The target is the chromosomal replication initiator DnaA C-terminal domain-containing protein of Candidatus Woesebacteria, possibly a single domain of it: MTQVSKFMILPEVWERIFNTFLESFLFARDKNKLNRYVHSIFSPTERIMFAKRFAACILLSKGQDQRSVARSLRMSLTTISKMNFKLKYEGEGLMPIIEDTLRKQAKEVLKEEIRDIFDLPTKSSLRSPERAKRISDRRKKIERIKEGF

The starting design is a 92-residue minibinder: SAQVYLDKKAELSEAQLSIIRNLYKNGKISKDEADELMAAYEKADAEFDSNYEEVVGEGVSDAERGEKLLDVLADFELNFIIAKNKILARRQ

This is the structural model for those sequences.
Amino acid sequence: MTQVSKFMILPEVWERIFNTFLESFLFARDKNKLNRYVHSIFSPTERIMFAKRFAACILLSKGQDQRSVARSLRMSLTTISKMNFKLKYEGEGLMPIIEDTLRKQAKEVLKEEIRDIFDLPTKSSLRSPERAKRISDRRKKIERIKEGF
Amino acid sequence: SAQVYLDKKAELSEAQLSIIRNLYKNGKISKDEADELMAAYEKADAEFDSNYEEVVGEGVSDAERGEKLLDVLADFELNFIIAKNKILARRQ
Repeated sequence: MTQVSKFMILPEVWERIFNTFLESFLFARDKNKLNRYVHSIFSPTERIMFAKRFAACILLSKGQDQRSVARSLRMSLTTISKMNFKLKYEGEGLMPIIEDTLRKQAKEVLKEEIRDIFDLPTKSSLRSPERAKRISDRRKKIERIKEGF
Repeated sequence: SAQVYLDKKAELSEAQLSIIRNLYKNGKISKDEADELMAAYEKADAEFDSNYEEVVGEGVSDAERGEKLLDVLADFELNFIIAKNKILARRQ
């Protein structure tokens, strides 16, 4: 009998463990539950690593160059290069999630840009400090999302 | 009104076509790649028209219609972003 295990576990047992793990994320169906679950099961270092890897995928998918992504996220060029390779050749599990994220960001930018059209000045509001701040805050938000986040 | 969403779509279309022309003019993509990106643009443009007509024909509130039109606009922009980056990734 040959022991064949990626992690020194019988293949059948490993499949059960991994399937149980995958299903656990499906049980955390709202963001508050998912946030608590992720904080409980992963260390702070693991959470940072996973979040940065996903952020790198988003920035690369937006067309940012690898050096800029590495600098923005404080990651090595080696790690960014590996993530870029995954996007090119092993991205089938990542691409739907990335697309949903990009769609959400695009919708948020468009929503803010359309709000500018409805926030045209009247004679009474032309010099309003409240309007000026609102427009400035909106444009800062738009630029931040376009740059990545 | 729904016209503001059409105006925004026209703005996005102009920006996307300008990007295609500049990428080709500056030697960032080949003629065949520019044609591929133009074809992706045309497909997304046709899908926008179809999805727009479907949404405006619905008997829903103005708020719900606005949210759906934002989704249609976001999909139009996303289709271009994905197509562009796929082509650019071929060049590194």

The site is helical, mixing hydrophobic residues (L102, A106, L110, I114, I117) with charged ones (E99, R103, K107, K111, E113), and extends to S61 and K88. The binder meets it with helices 1 and 3. All structures and binding effects described here are computed, not measured. Each variant is built from and compared with the incumbent, the best design so far.

## Variant 1

If L is changed to N at binder position 70, the predicted verdict is severe impairment. L70, in helix 3, packs against target K107, L110 and K111, whereas the variant yields no reliable pose. A polar amide is probably a poor partner for leucine and the hydrocarbon stems of lysines.

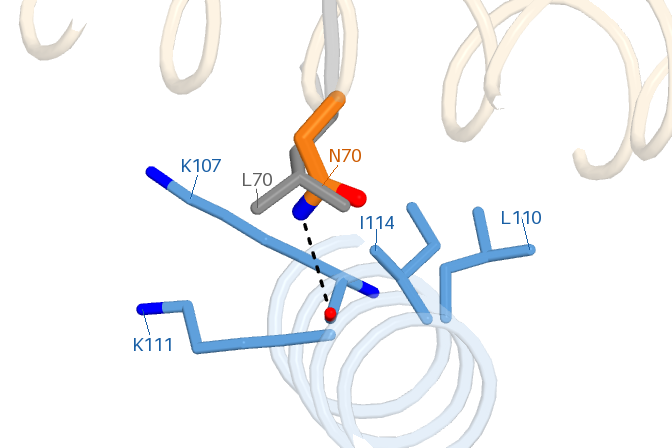
L to N at position 70, with the old side chain gray, the new one orange, and target K107, L110, K111 and I114 blue. The close-ups each come from a single predicted structure, whose polar contacts are dashed; only those that persist from model to model count as bonds in the text.

## Variant 2

I read N to D at position 79 as a predicted loss for binding. N79, in helix 3, makes no consistent target contact in the incumbent, so the contacts do not explain why the variant cannot be placed with confidence.

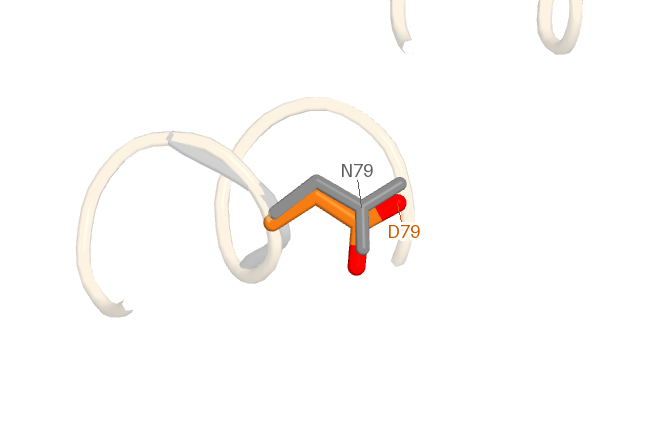
N to D at position 79, overlaid on the earlier pose, with no target residue near enough to draw.

## Variant 3

K to R at position 8 with L to M at position 78 has a strongly unfavorable computed effect. K8, in helix 1, lies against target L110 and forms a salt bridge with E113; L78, in helix 3, rests on target E99, L102 and R103. Although charge and hydrophobicity are preserved, no dependable pose emerges. Side-chain shape may matter at either position.

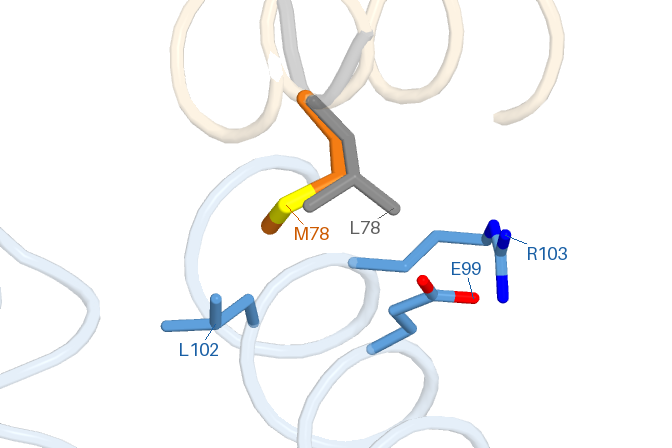
L to M at position 78, overlaid on the earlier pose, with target E99, L102 and R103.

## Variant 4

If D to K at position 75 accompanies L to M at position 78, binding is predicted to suffer. D75, in helix 3, pairs with target R103, which lysine would be expected to repel. The pose becomes uncertain, but the methionine may share responsibility.

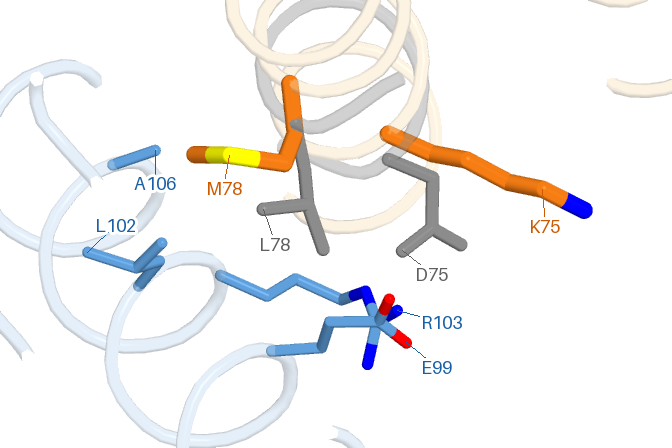
D to K at position 75 and L to M at position 78, with target E99, L102, R103 and A106.

## Variant 5

In my reading, E to R at position 67 with L to M at position 73 is a modelled loss. Both lie in helix 3, where E67 forms a salt bridge with target K107 and L73 only grazes L110 and I114. No trustworthy pose results. Charge reversal beside a lysine is a plausible cause, though it is not isolated.

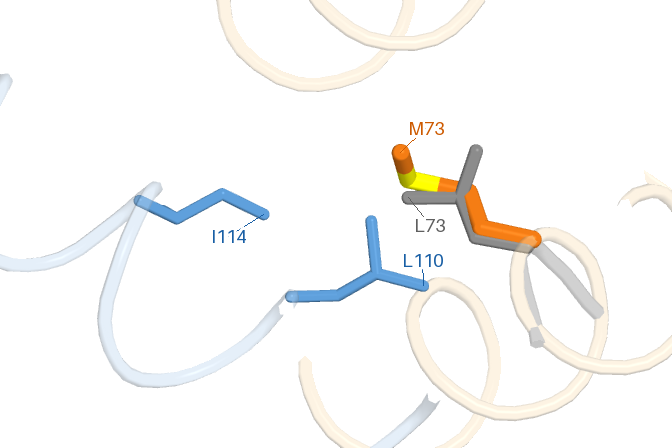
L to M at position 73, with target L110 and I114.

## Variant 6

The predicted effect of R to D at position 21 with I to L at position 82 is favorable. Position 21, in helix 1, has no lasting target contact either way, and L82, in helix 3, packs on target E99 as I82 did. The unchanged contacts neither explain nor apportion the gain. This variant becomes the incumbent.

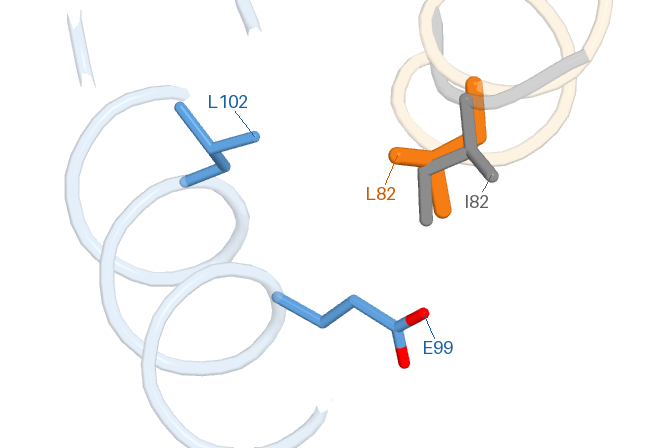
I to L at position 82, with target E99 and L102.

## Variant 7

With L to W at position 70 and I to H at position 81, the computed verdict is marked impairment. The incumbent's L70 sits against target K107, L110 and K111, while I81, also in helix 3, merely brushes S61. The variant has no well-defined pose. Tryptophan may be too bulky for leucine's place, although histidine could contribute.

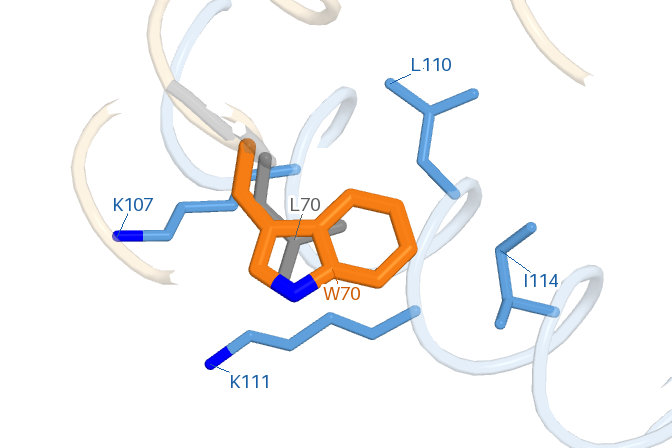
L to W at position 70, with target K107, L110, K111 and I114.

## Variant 8

I take Y to M at position 5 to be a predicted loss. Both side chains pack from helix 1 onto target I114. Elsewhere, binder N85 gains packing on target S61, but binder L70 loses target L110. A broad ring may seat this end of the interface better than a flexible chain.

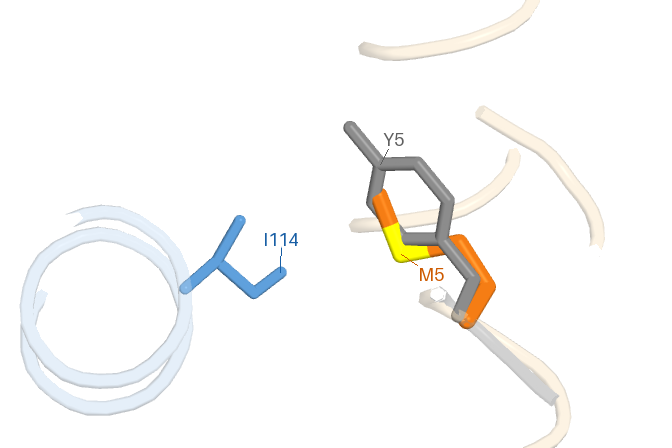
Y to M at position 5, with target I114.

## Variant 9

Changing L to Y at positions 70, 73 and 78 is computed to be unfavorable. The binder adopts a different pose: Y70 trades target K107 and L110 for I114, R115 and F118 while keeping K111, Y73 packs on I114 and F118, and Y78 leaves L102 for A106, K107 and L110 while keeping R103. The larger rings apparently displace helix 3 along the site, and the new contacts do not compensate.

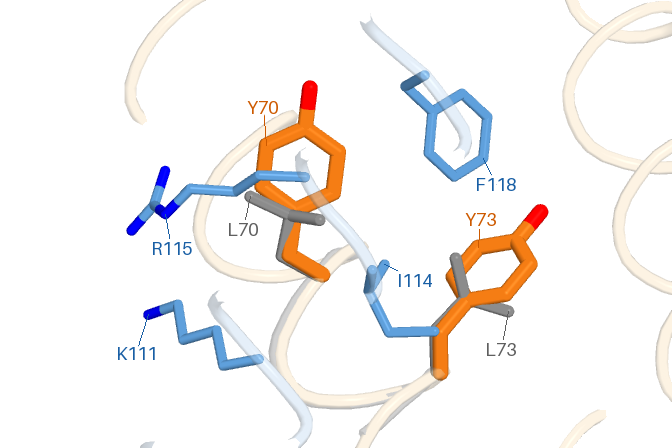
L to Y at positions 70 and 73, with the old binder overlaid on the new pose beside target K111, I114, R115 and F118.

## Variant 10

If L to V is introduced at position 78, the predicted verdict is improvement. Valine retains the packing on target L102 and R103, and binder E67 gains a salt bridge with target K111. A compact hydrophobic side chain may let helix 3 settle more favorably. This variant is the new incumbent.

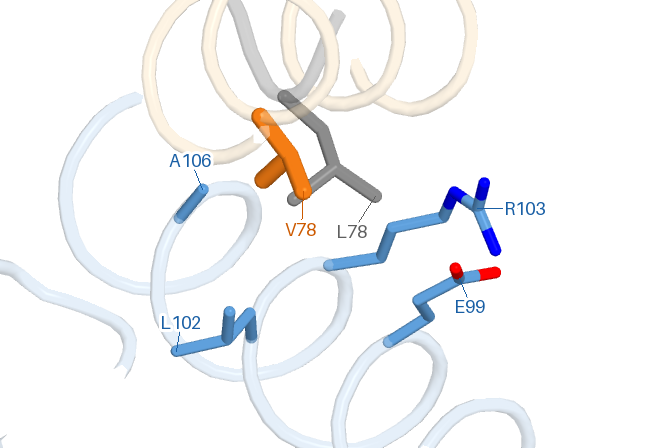
L to V at position 78, with target E99, L102, R103 and A106.

## Variant 11

To my eye, E to F at position 67, I to K at position 81 and L to G at position 82 make a large predicted loss. No credible pose remains. Phenylalanine cannot keep the salt bridges to target K107 and K111, lysine brings positive charge near target K62, and glycine gives up packing on target E99 and may loosen the helix. Any of these could contribute.

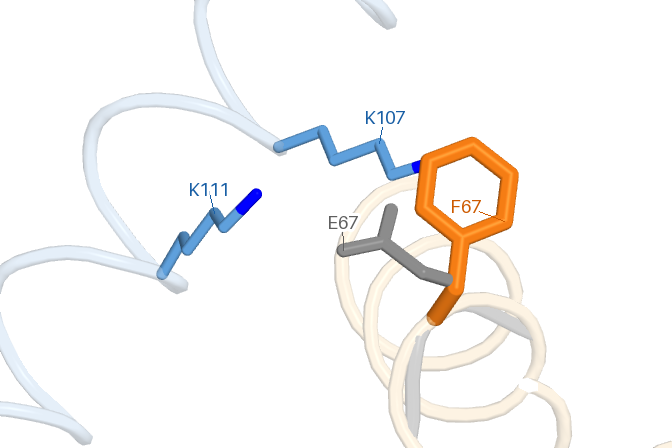
E to F at position 67, overlaid on the earlier pose, with target K107 and K111.

## Variant 12

E to R at position 67 with Q to T at position 92 has an unfavorable modelled effect. R67 finds no stable partner where glutamate paired with target K107 and K111. Position 92, in the terminal loop, still grazes target K88 but no longer Q66, and binder N85 loses a hydrogen bond to the backbone of target K62. The lost salt bridges seem the likeliest explanation.

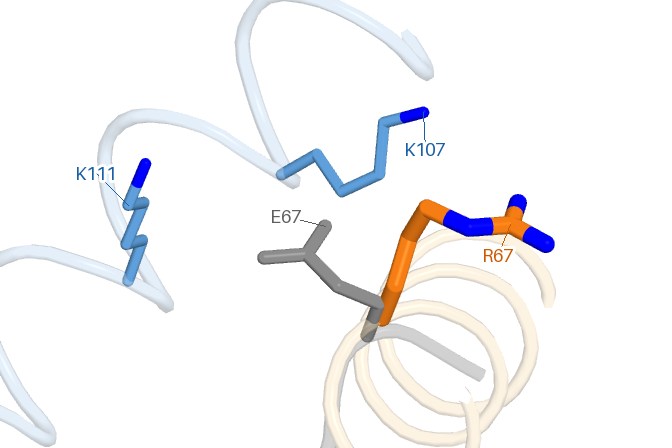
E to R at position 67, with target K107 and K111.

## Variant 13

If L to K at position 6, I to L at position 81 and L to M at position 82 are combined, binding is predicted to improve. Position 6, in helix 1, still has no regular target contact. L81 lightly touches target S61 and now L102 instead of K62, and M82 keeps the packing on E99. Binder A89 and Q92 gain packing on target K88, perhaps outweighing the loss of binder N85's hydrogen bond to target K62. No single mutation can be credited, and all pass into the new incumbent.

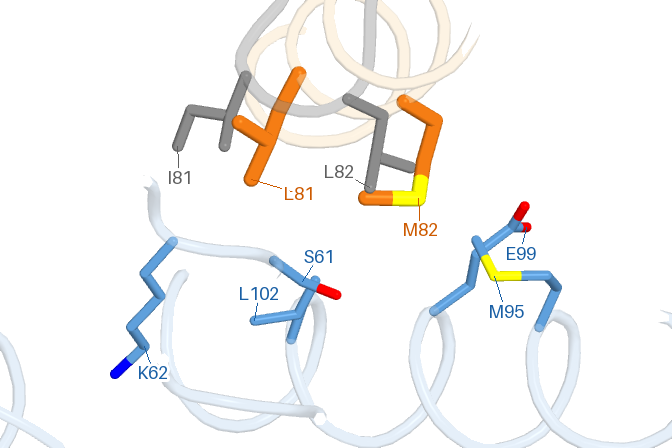
I to L at position 81 and L to M at position 82, with target S61, K62, M95, E99 and L102.

## Variant 14

I regard Y to W at position 5 as essentially neutral for predicted binding. Tryptophan packs on target I114 as tyrosine does, suggesting that either aromatic ring serves where methionine falls short. The incumbent keeps Y5.

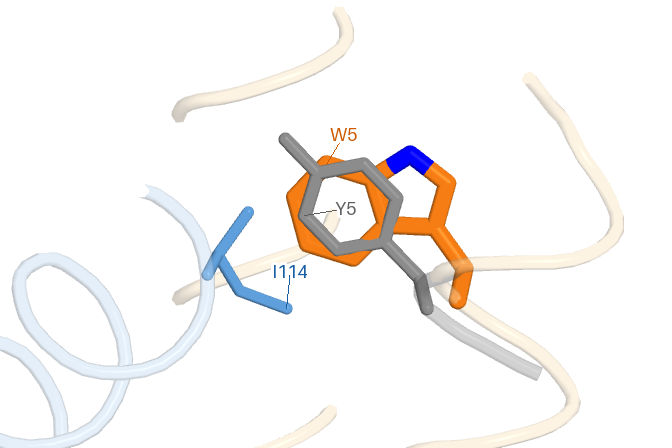
Y to W at position 5, with target I114.

## Variant 15

Together, V to M at position 78, M to E at position 82 and A to E at position 89 are computed to be strongly unfavorable. The pose shifts. M78 leaves target L102 and spreads over R103, A106, K107 and L110; E82 abandons target E99 for a salt bridge with R103; and E89 loses target K88. Helix 1 moves too, with binder Y5 exchanging target I114 for F118. The longer side chain at 78, or repulsion between E82 and target E99, may drive the slip.

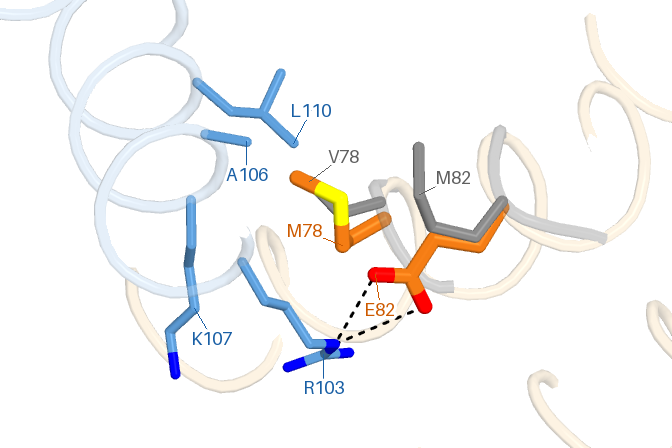
V to M at position 78 and M to E at position 82, with the old binder overlaid on the new pose beside target R103, A106, K107 and L110.

## Variant 16

With Y to M at position 5, V to T at position 78 and N to L at position 79, the predicted verdict is impairment. M5 still meets target I114, but polar T78 only skims the surface valine packed against, and L79 cannot make the hydrogen bond that N79 now forms with target R103. Binder L81 and N85 gain packing, while the binder's contacts with target I117 (from V4) and K88 (from A89 and Q92) lapse. Since M5 is unfavorable alone, the other mutations' shares are uncertain.

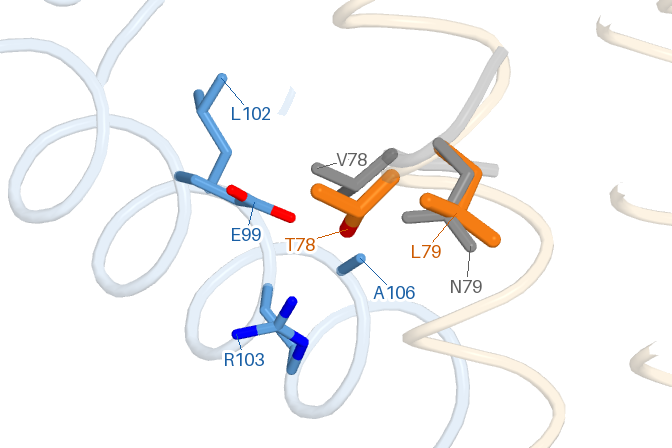
V to T at position 78 and N to L at position 79, with target E99, L102, R103 and A106.

## What the target favors

The best design is variant 13, with a confidently modelled interface and far better predicted binding than the start. It carries K6, D21, V78, L81 and M82: SAQVYKDKKAELSEAQLSIIDNLYKNGKISKDEADELMAAYEKADAEFDSNYEEVVGEGVSDAERGEKLLDVLADFEVNFLMAKNKILARRQ

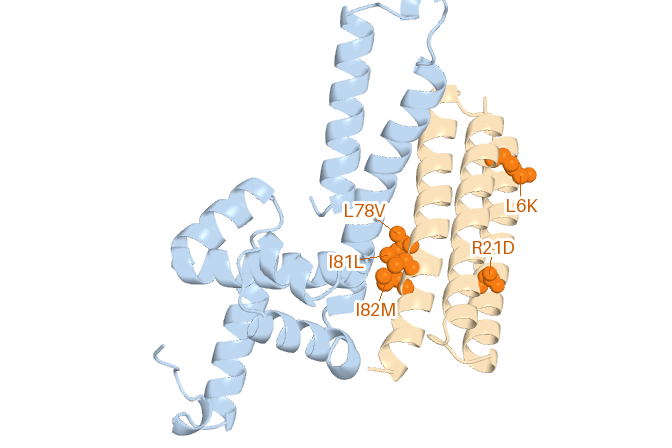
The final complex, with the target pale blue, the binder pale orange, and side chains that differ from the start as orange spheres.

The predictions favor a binder whose helix 3 presents modestly sized hydrophobic side chains: L70 against target K107, L110 and K111, A74 against A106 and K107, V78 against L102 and R103, and M82 against E99. Around these, acidic E67, D71 and D75 pair with target K111, K107 and R103, and N79 hydrogen-bonds to R103. At one end, binder N85 meets the backbone of target S61, while A89 and Q92 rest on K88. At the other, helix 1 supplies V4 for target I117 and F118, an aromatic residue at position 5 for I114, and K8 for L110 and E113.

The predictions disfavor asparagine at position 70, aspartate at 79 and methionine at 5. On evidence from combined mutations only, they also argue against aromatic bulk at 70, long, bulky or polar side chains at 78, and positive charge at 67 or 75, where the target is itself basic.